The surface this binder covers combines an exposed isoleucine near the start of the target chain, accessible loop backbone, and acidic side chains interspersed with basic ones. It belongs to an NADPH-dependent FMN reductase-like domain-containing protein from Lactobacillaceae.

Target sequence: MIKIEIIFVNASQNKSGNTSRMGEKYLQGKAYEQMNLVDYKIYQLNQNYSDDQFEQAFSQLNKADWIVLGTPVYWHDMSAYLKTLLERLSQDSHFDDLSGKRISVLIQGSDPSDTIKPVTNIIKRFANSARMEFVDAMEDF

Starting minibinder, 75 residues: MTRIEILRDFLALLETEDAATVYRLINRELTEDARGLRKRYGVALFTPALMRANQDAYRRMFRAFVEELLAAEEQ

Predicted starting complex, target first:
Amino acid sequence: MIKIEIIFVNASQNKSGNTSRMGEKYLQGKAYEQMNLVDYKIYQLNQNYSDDQFEQAFSQLNKADWIVLGTPVYWHDMSAYLKTLLERLSQDSHFDDLSGKRISVLIQGSDPSDTIKPVTNIIKRFANSARMEFVDAMEDF
Amino acid sequence: MTRIEILRDFLALLETEDAATVYRLINRELTEDARGLRKRYGVALFTPALMRANQDAYRRMFRAFVEELLAAEEQ
């Protein structure tokens, strides 16, 4: 029997905060690896520094069959950690390595009406562009 | 596991698993080969929707691909 490999990508500044707890609740009963984006130096597009860790982050993502993104609401949007990751992924020469993977987004925070839908739509468009399967979007629960 | 053992495991997986699952595992375990696969057929063919709708065709494609890789290892 094949084994699903799951990664929870924590895009909060707090590695063990409400976003991480939301991920644990969503994935309750399943084994998963957690990646805390705050621990990675992922520079913005065209910022080419030798200590950039994007390739390490991408390598970890590529080990998974199912990528679960967890983002707090920062300033009415996904965290900058997550946004930067998505922008770097979408322009990487190996972007298509993501094809066929499953993706979910968990949005943790207080303002569901002005953030949930726009963030969800961005992740859906990302999944479509990467030829990934969008599984669902969950708001704070 | 050796590359040959991995390729043989994929032949067994193709007997029981759906096309999308096999494709994800090819990407994970045979990343460089999967890049070649997408280059050969075009990335647009490797969407979840197409694989779900065309199980037998994709399973045949993946089987032929794995068998081709196995044959190359035995040269």

All structures and binding effects here are computed, and only experiments could confirm them. Each variant is made from and compared with the template, the best design so far. Residues belong to the binder unless marked as the target's.

## Position 24

Will the target be bound less tightly with methionine in place of Arg24? No, the prediction is tighter binding. Arginine lies against target Asp65, Gly100, Lys101 and Arg102; methionine keeps the Asp65 and Gly100 contacts. Removing a positive charge beside basic neighbours, while retaining a long side chain, probably helps. This variant becomes the template.

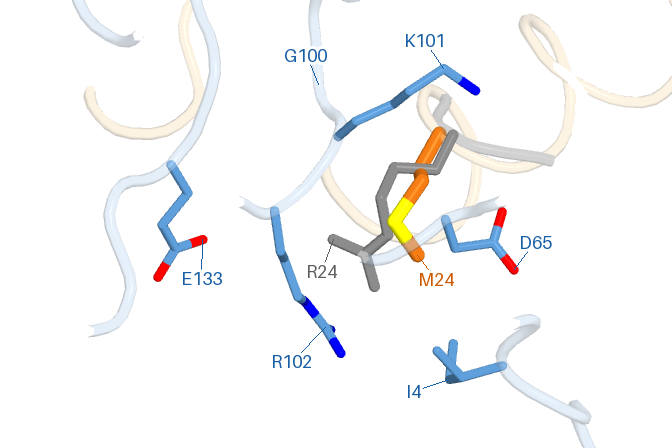
Methionine (orange) in place of Arg24 (gray), with target residues in blue, including Asp65, Gly100, Lys101 and Arg102. Only one of the repeated predictions is pictured each time, with dashes for its possible hydrogen bonds; the text follows the consensus of the predictions, so the two can differ.

## Positions 43 and 52

Would a variant with glycine in place of Val43 and serine in place of Arg52 outcompete the template? No, it is predicted to lose. Glycine keeps the backbone hydrogen bond to target Arg131 but loses valine's packing against target Asp96 and Arg131. Serine gives up the salt bridge to target Glu133. Either loss could matter.

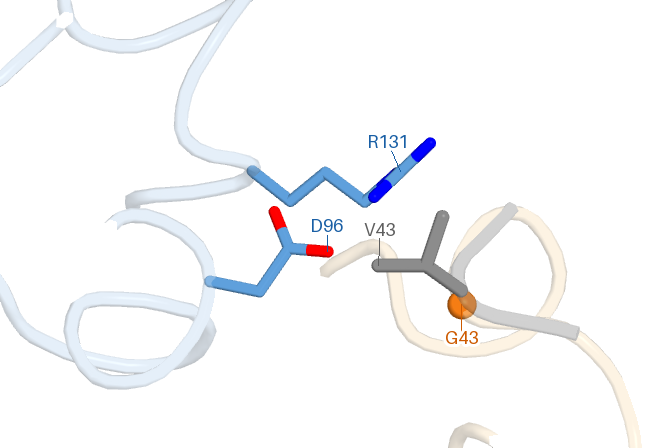
Glycine in place of Val43, with target Asp96 and Arg131.

## Position 72

Is arginine in place of Ala72 expected to enhance or reduce affinity? It is expected to do neither. Both side chains lack lasting contact with the target, and the template stays.

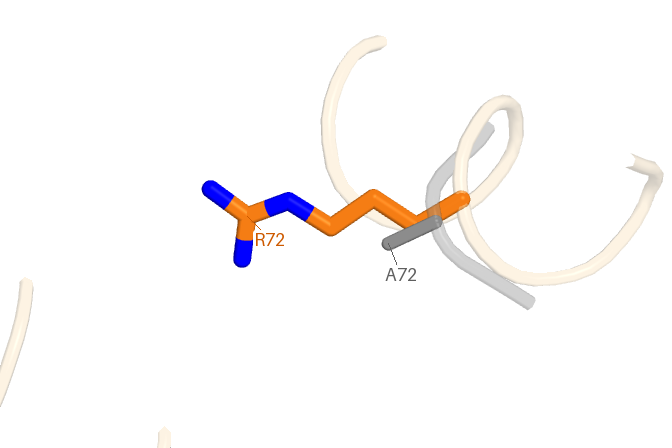
Arginine in place of Ala72, with no target residue near enough to draw.

## Position 31

Will arginine in place of Thr31 loosen binding? No, modelled binding is about equally tight. Threonine grazes target Asp97, whereas arginine rests against target Asn62 and Asp97. Asn27 also trades one hydrogen bond for another. The added contact brings no evident gain, and the template stays.

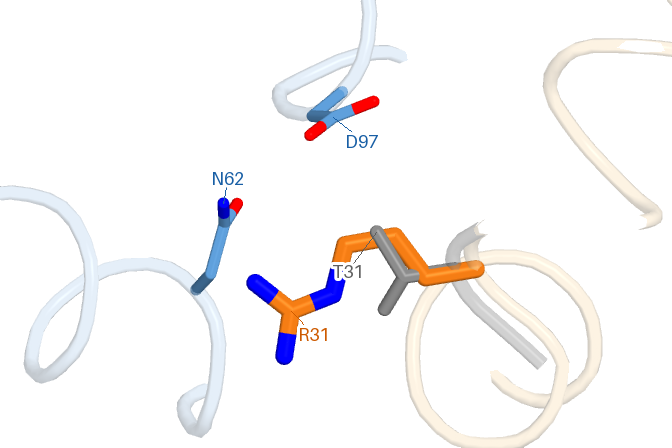
Arginine in place of Thr31, with target Asn62 and Asp97.

## Positions 43 and 72

Would glutamate in place of Val43, with arginine in place of Ala72, beat the template? No, it is predicted to lose heavily. Glutamate keeps the backbone bond to target Arg131 but loses the packing there and brings negative charge close to target Asp96. Since the mutation at 72 is neutral alone, glutamate is the likely cause.

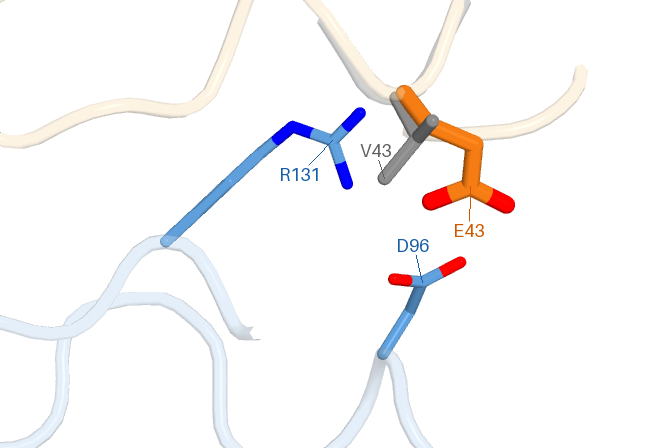
Glutamate in place of Val43, with target Asp96 and Arg131.

## Position 48

Should glutamate in place of Pro48 raise or lower affinity? It is expected to lower it sharply. Proline sits against target Met132 and Glu133. Glutamate loses the former contact and probably repels the latter residue, while Val43 loses its backbone bond to target Arg131.

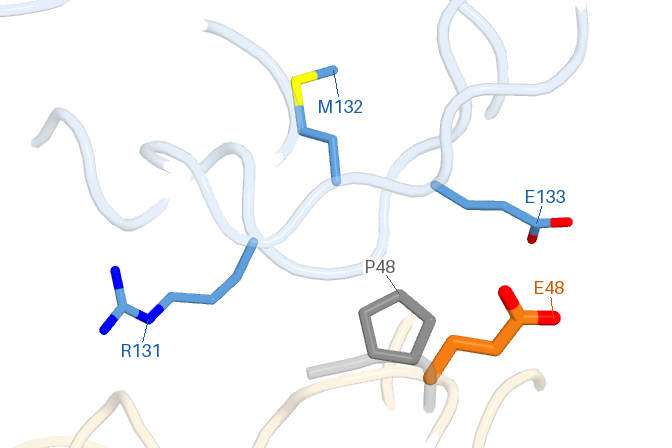
Glutamate in place of Pro48, with target Arg131, Met132 and Glu133.

## Position 35

Will the target be held less tightly with leucine in place of Arg35? Yes, far less tightly, by prediction. Arginine forms a hydrogen bond with target His94 and a salt bridge with target Asp97. Leucine's side chain can make neither, a plausible explanation, although this variant cannot be placed reliably on the target.

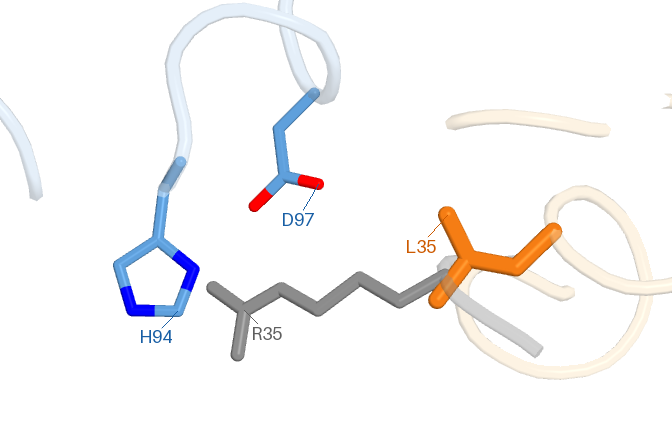
Leucine in place of Arg35, with target His94 and Asp97.

## Positions 28 and 38

Would glutamate in place of Arg28, with lysine in place of Arg38, outcompete the template? No, it is predicted to fall far behind. The arginines form salt bridges with target Asp65 and Asp97, respectively. Reversing the charge at 28 looks the harsher mutation, but neither is tested alone, and the new binding geometry is uncertain.

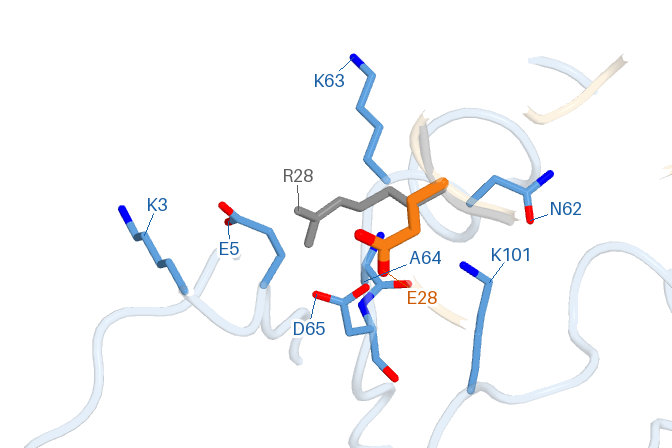
Glutamate in place of Arg28, overlaid on the template's pose, with target Glu5, Lys63 and Asp65.

## Positions 9 and 44

Are glutamate in place of Asp9 and glutamate in place of Ala44 expected to enhance or reduce affinity? Together they are expected to enhance it. Asp9 has no stable contact, but the longer Glu9 reaches target Met1 and Ile2 and hydrogen-bonds to the latter's backbone. Position 44 only brushes target Arg131 either way. Phe10 gains contact with target Ile2 as Glu17 loses it, and Met24 and Leu25 meet target Ile4. The contacts point to Glu9 without isolating it. Both mutations enter the template.

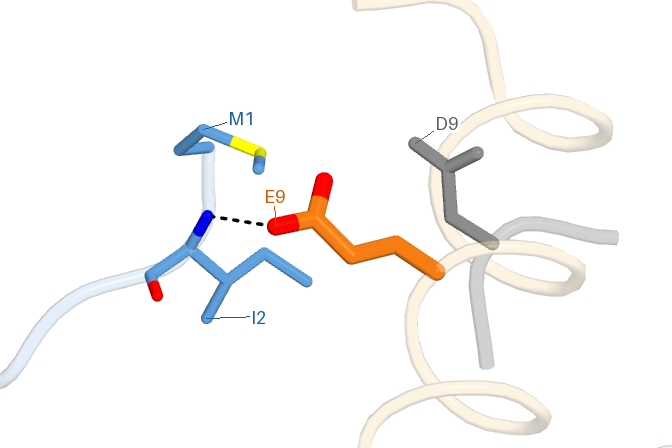
Glutamate in place of Asp9, with target Met1 and Ile2.

## Positions 27 and 43

Will binding weaken with arginine in place of Asn27 and glutamate in place of Val43? Yes, computed binding is much weaker. Asparagine's hydrogen bonds to the backbone of target Asp97 and Ser99 give way to glancing contacts, while position 43 and Tyr23 lose their hold. Glutamate at 43 is already suspect, so arginine's share is unclear.

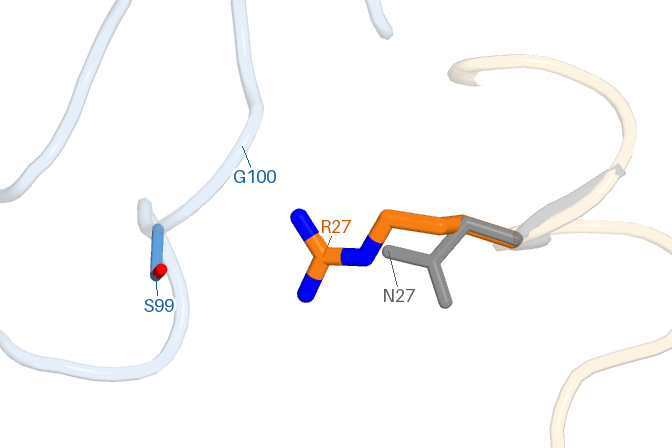
Arginine in place of Asn27, with the template overlaid on the new pose near target Ser99 and Gly100.

## Positions 9 and 24

Would tyrosine in place of Glu9, with valine in place of Met24, beat the template? No, it is expected to lose. Tyrosine keeps the bond to target Ile2 but leaves target Met1. The shorter valine no longer reaches target Ile4, Lys101 or Arg102. Reduced packing at either position could be responsible.

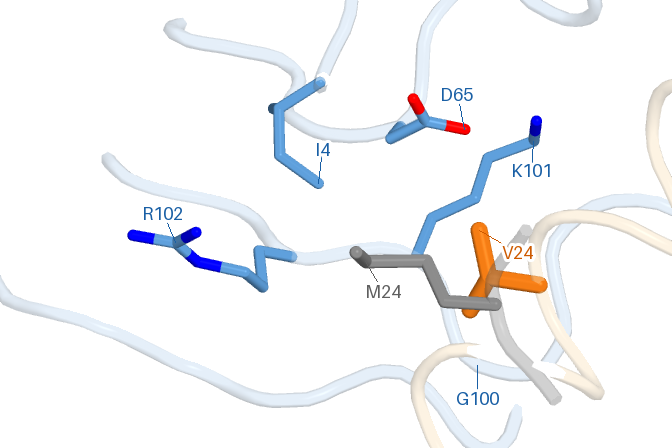
Valine in place of Met24, with target Ile4, Asp65, Gly100, Lys101 and Arg102.

## Position 27

Is tyrosine in place of Asn27 likely to enhance or reduce affinity? A large reduction is expected. The bulky ring probably cannot reproduce the small amide's bonds to the backbone of target Asp97 and Ser99, though no dependable bound arrangement emerges to show this.

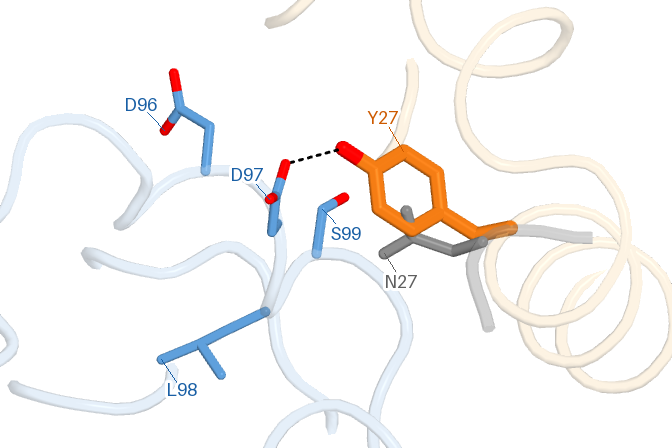
Tyrosine in place of Asn27, with target Asp96 through Ser99.

## Position 25

Will the target be bound less tightly with serine in place of Leu25? Yes, predicted binding is far weaker. Leucine covers target Ile2 and Ile4, whereas small, polar serine touches only Ile2. Glu9 and Phe10 also lose that residue, although Thr21 gains it, suggesting that leucine holds a hydrophobic cluster together.

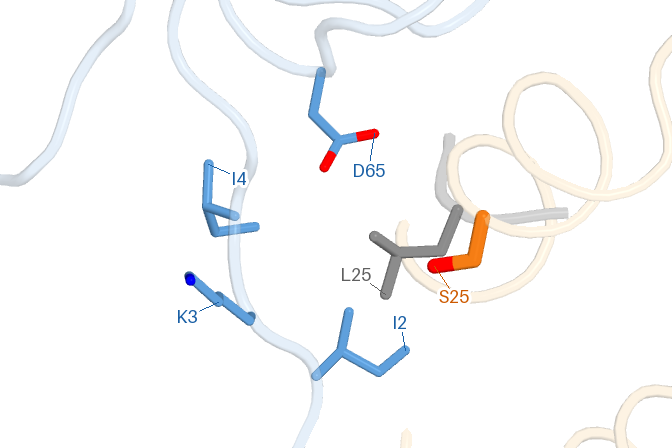
Serine in place of Leu25, with target Ile2 and Ile4.

## Positions 24 and 38

Would glutamine in place of Met24, with histidine in place of Arg38, outcompete the template? No, it is predicted to lose by a wide margin. Glutamine puts a polar group where methionine meets target Ile4, and the shorter, mostly neutral histidine is unlikely to keep the salt bridge to target Asp97. Both explanations are tentative because the variant's placement is unresolved.

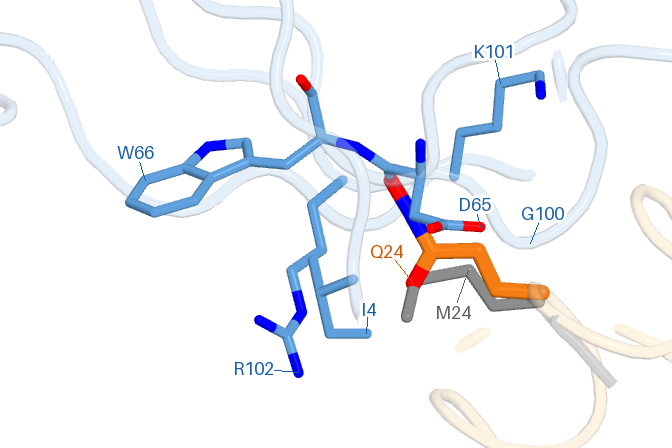
Glutamine in place of Met24, with target Ile4, Asp65 and Gly100.

## Position 23

Should phenylalanine in place of Tyr23 raise or lower affinity? It is expected to lower it. The ring still lies against target Ser99 and Gly100, but the hydrogen bond to Ser99 disappears, suggesting that the hydroxyl matters. Asn27 also loses its bond to target Asp97, and a new backbone bond from Phe46 to target Ser99 apparently cannot compensate.

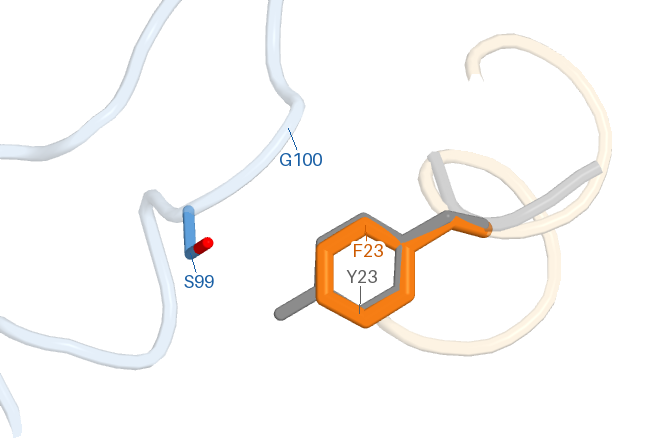
Phenylalanine in place of Tyr23, with target Ser99 and Gly100.

## Positions 43 and 52 revisited

Will aspartate in place of Val43 and glutamate in place of Arg52 loosen binding? Yes, modelled binding is much looser. Aspartate keeps the backbone bond to target Arg131 but exchanges valine's packing for a like charge near target Asp96. Glutamate loses the salt bridge to target Glu133. Both acids seem poorly matched to their surroundings.

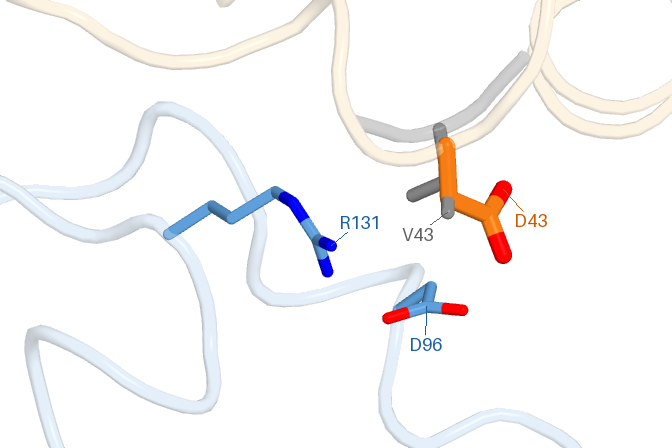
Aspartate in place of Val43, with target Asp96 and Arg131.

## Positions 1 and 24

Would tyrosine in place of Met1, with asparagine in place of Met24, beat the template? No, it is predicted to lose. Tyrosine drops the contact with the target's own Met1. Asparagine hydrogen-bonds to the backbone of target Gly100 but sheds methionine's other partners, and Glu9 disengages too. The new bond seems too little to offset these losses.

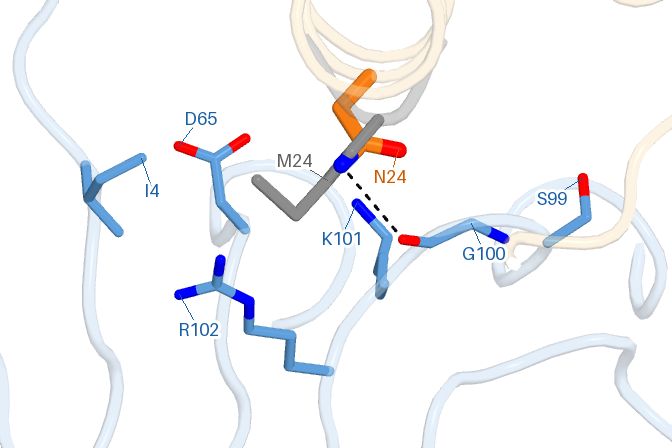
Asparagine in place of Met24, with target Ile4, Asp65 and Gly100.

## Positions 29 and 31

Are methionine in place of Glu29 and arginine in place of Thr31 expected to enhance or reduce affinity? The pair is expected to enhance it. Position 29 touches target Ile2 either way, but methionine plausibly suits that nonpolar partner better. Arginine makes fuller contact with target Asp97, and Arg35 regains a bond to target His94, though Leu25 leaves target Ile4. Arg31 alone is neutral in an earlier template, which hints at Met29 without proving it. Both mutations are kept.

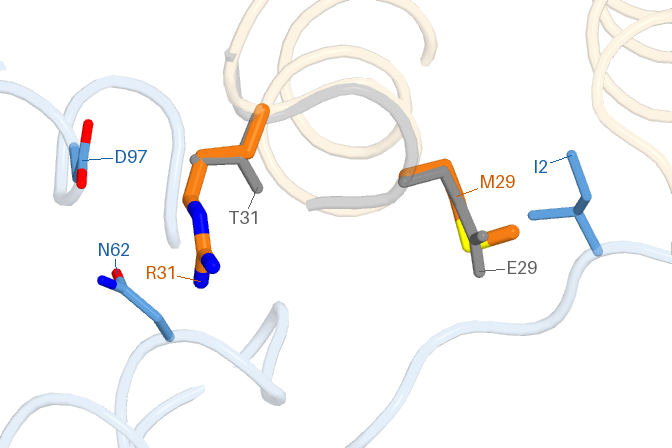
Methionine in place of Glu29 and arginine in place of Thr31, with target Ile2, Asn62 and Asp97.

## What the predictions favor

The best design carries Glu9, Met24, Met29, Arg31 and Glu44. Its interface is modelled with confidence, and it is predicted to bind far better than the starting design.

Final sequence: MTRIEILREFLALLETEDAATVYMLINRMLREDARGLRKRYGVELFTPALMRANQDAYRRMFRAFVEELLAAEEQ

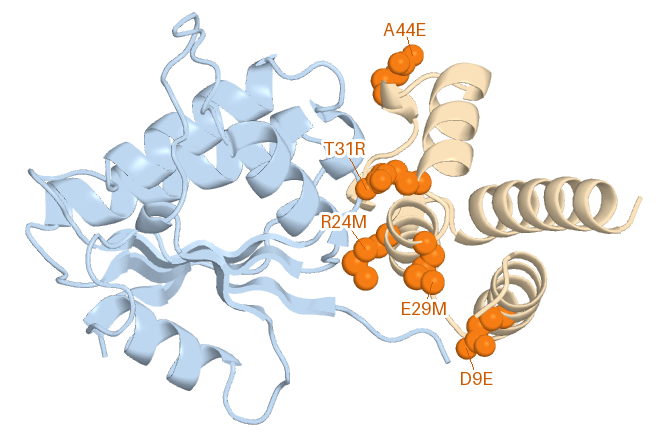
The final complex, with the target pale blue, the binder pale orange and the mutated side chains as orange spheres.

Around target Ile2 and Ile4, the predictions favor substantial nonpolar side chains: Phe10, Leu13, Met24, Leu25 and Met29, with Glu9 alongside. The target's stretch from Asp97 to Gly100 appears to need well-fitted hydrogen bonds, supplied by Tyr23's hydroxyl and Asn27's compact amide.

Opposite the target's acids, they favor arginine: Arg28 for target Asp65, Arg35 and Arg38 for target Asp97, and Arg52 for target Glu133. Of these, only Arg35 is tested alone. Val43 and Pro48 add uncharged packing along target Arg131 to Glu133.

The predictions argue against acids at 43 and 48, and probably at 28 and 52. They also disfavor bulky replacements at 27, a small polar residue at 25, and removing the hydroxyl at 23 or the arginine at 35. At 24, methionine is preferred to arginine, and every variant with a shorter or polar replacement fares worse, though each carries a second mutation.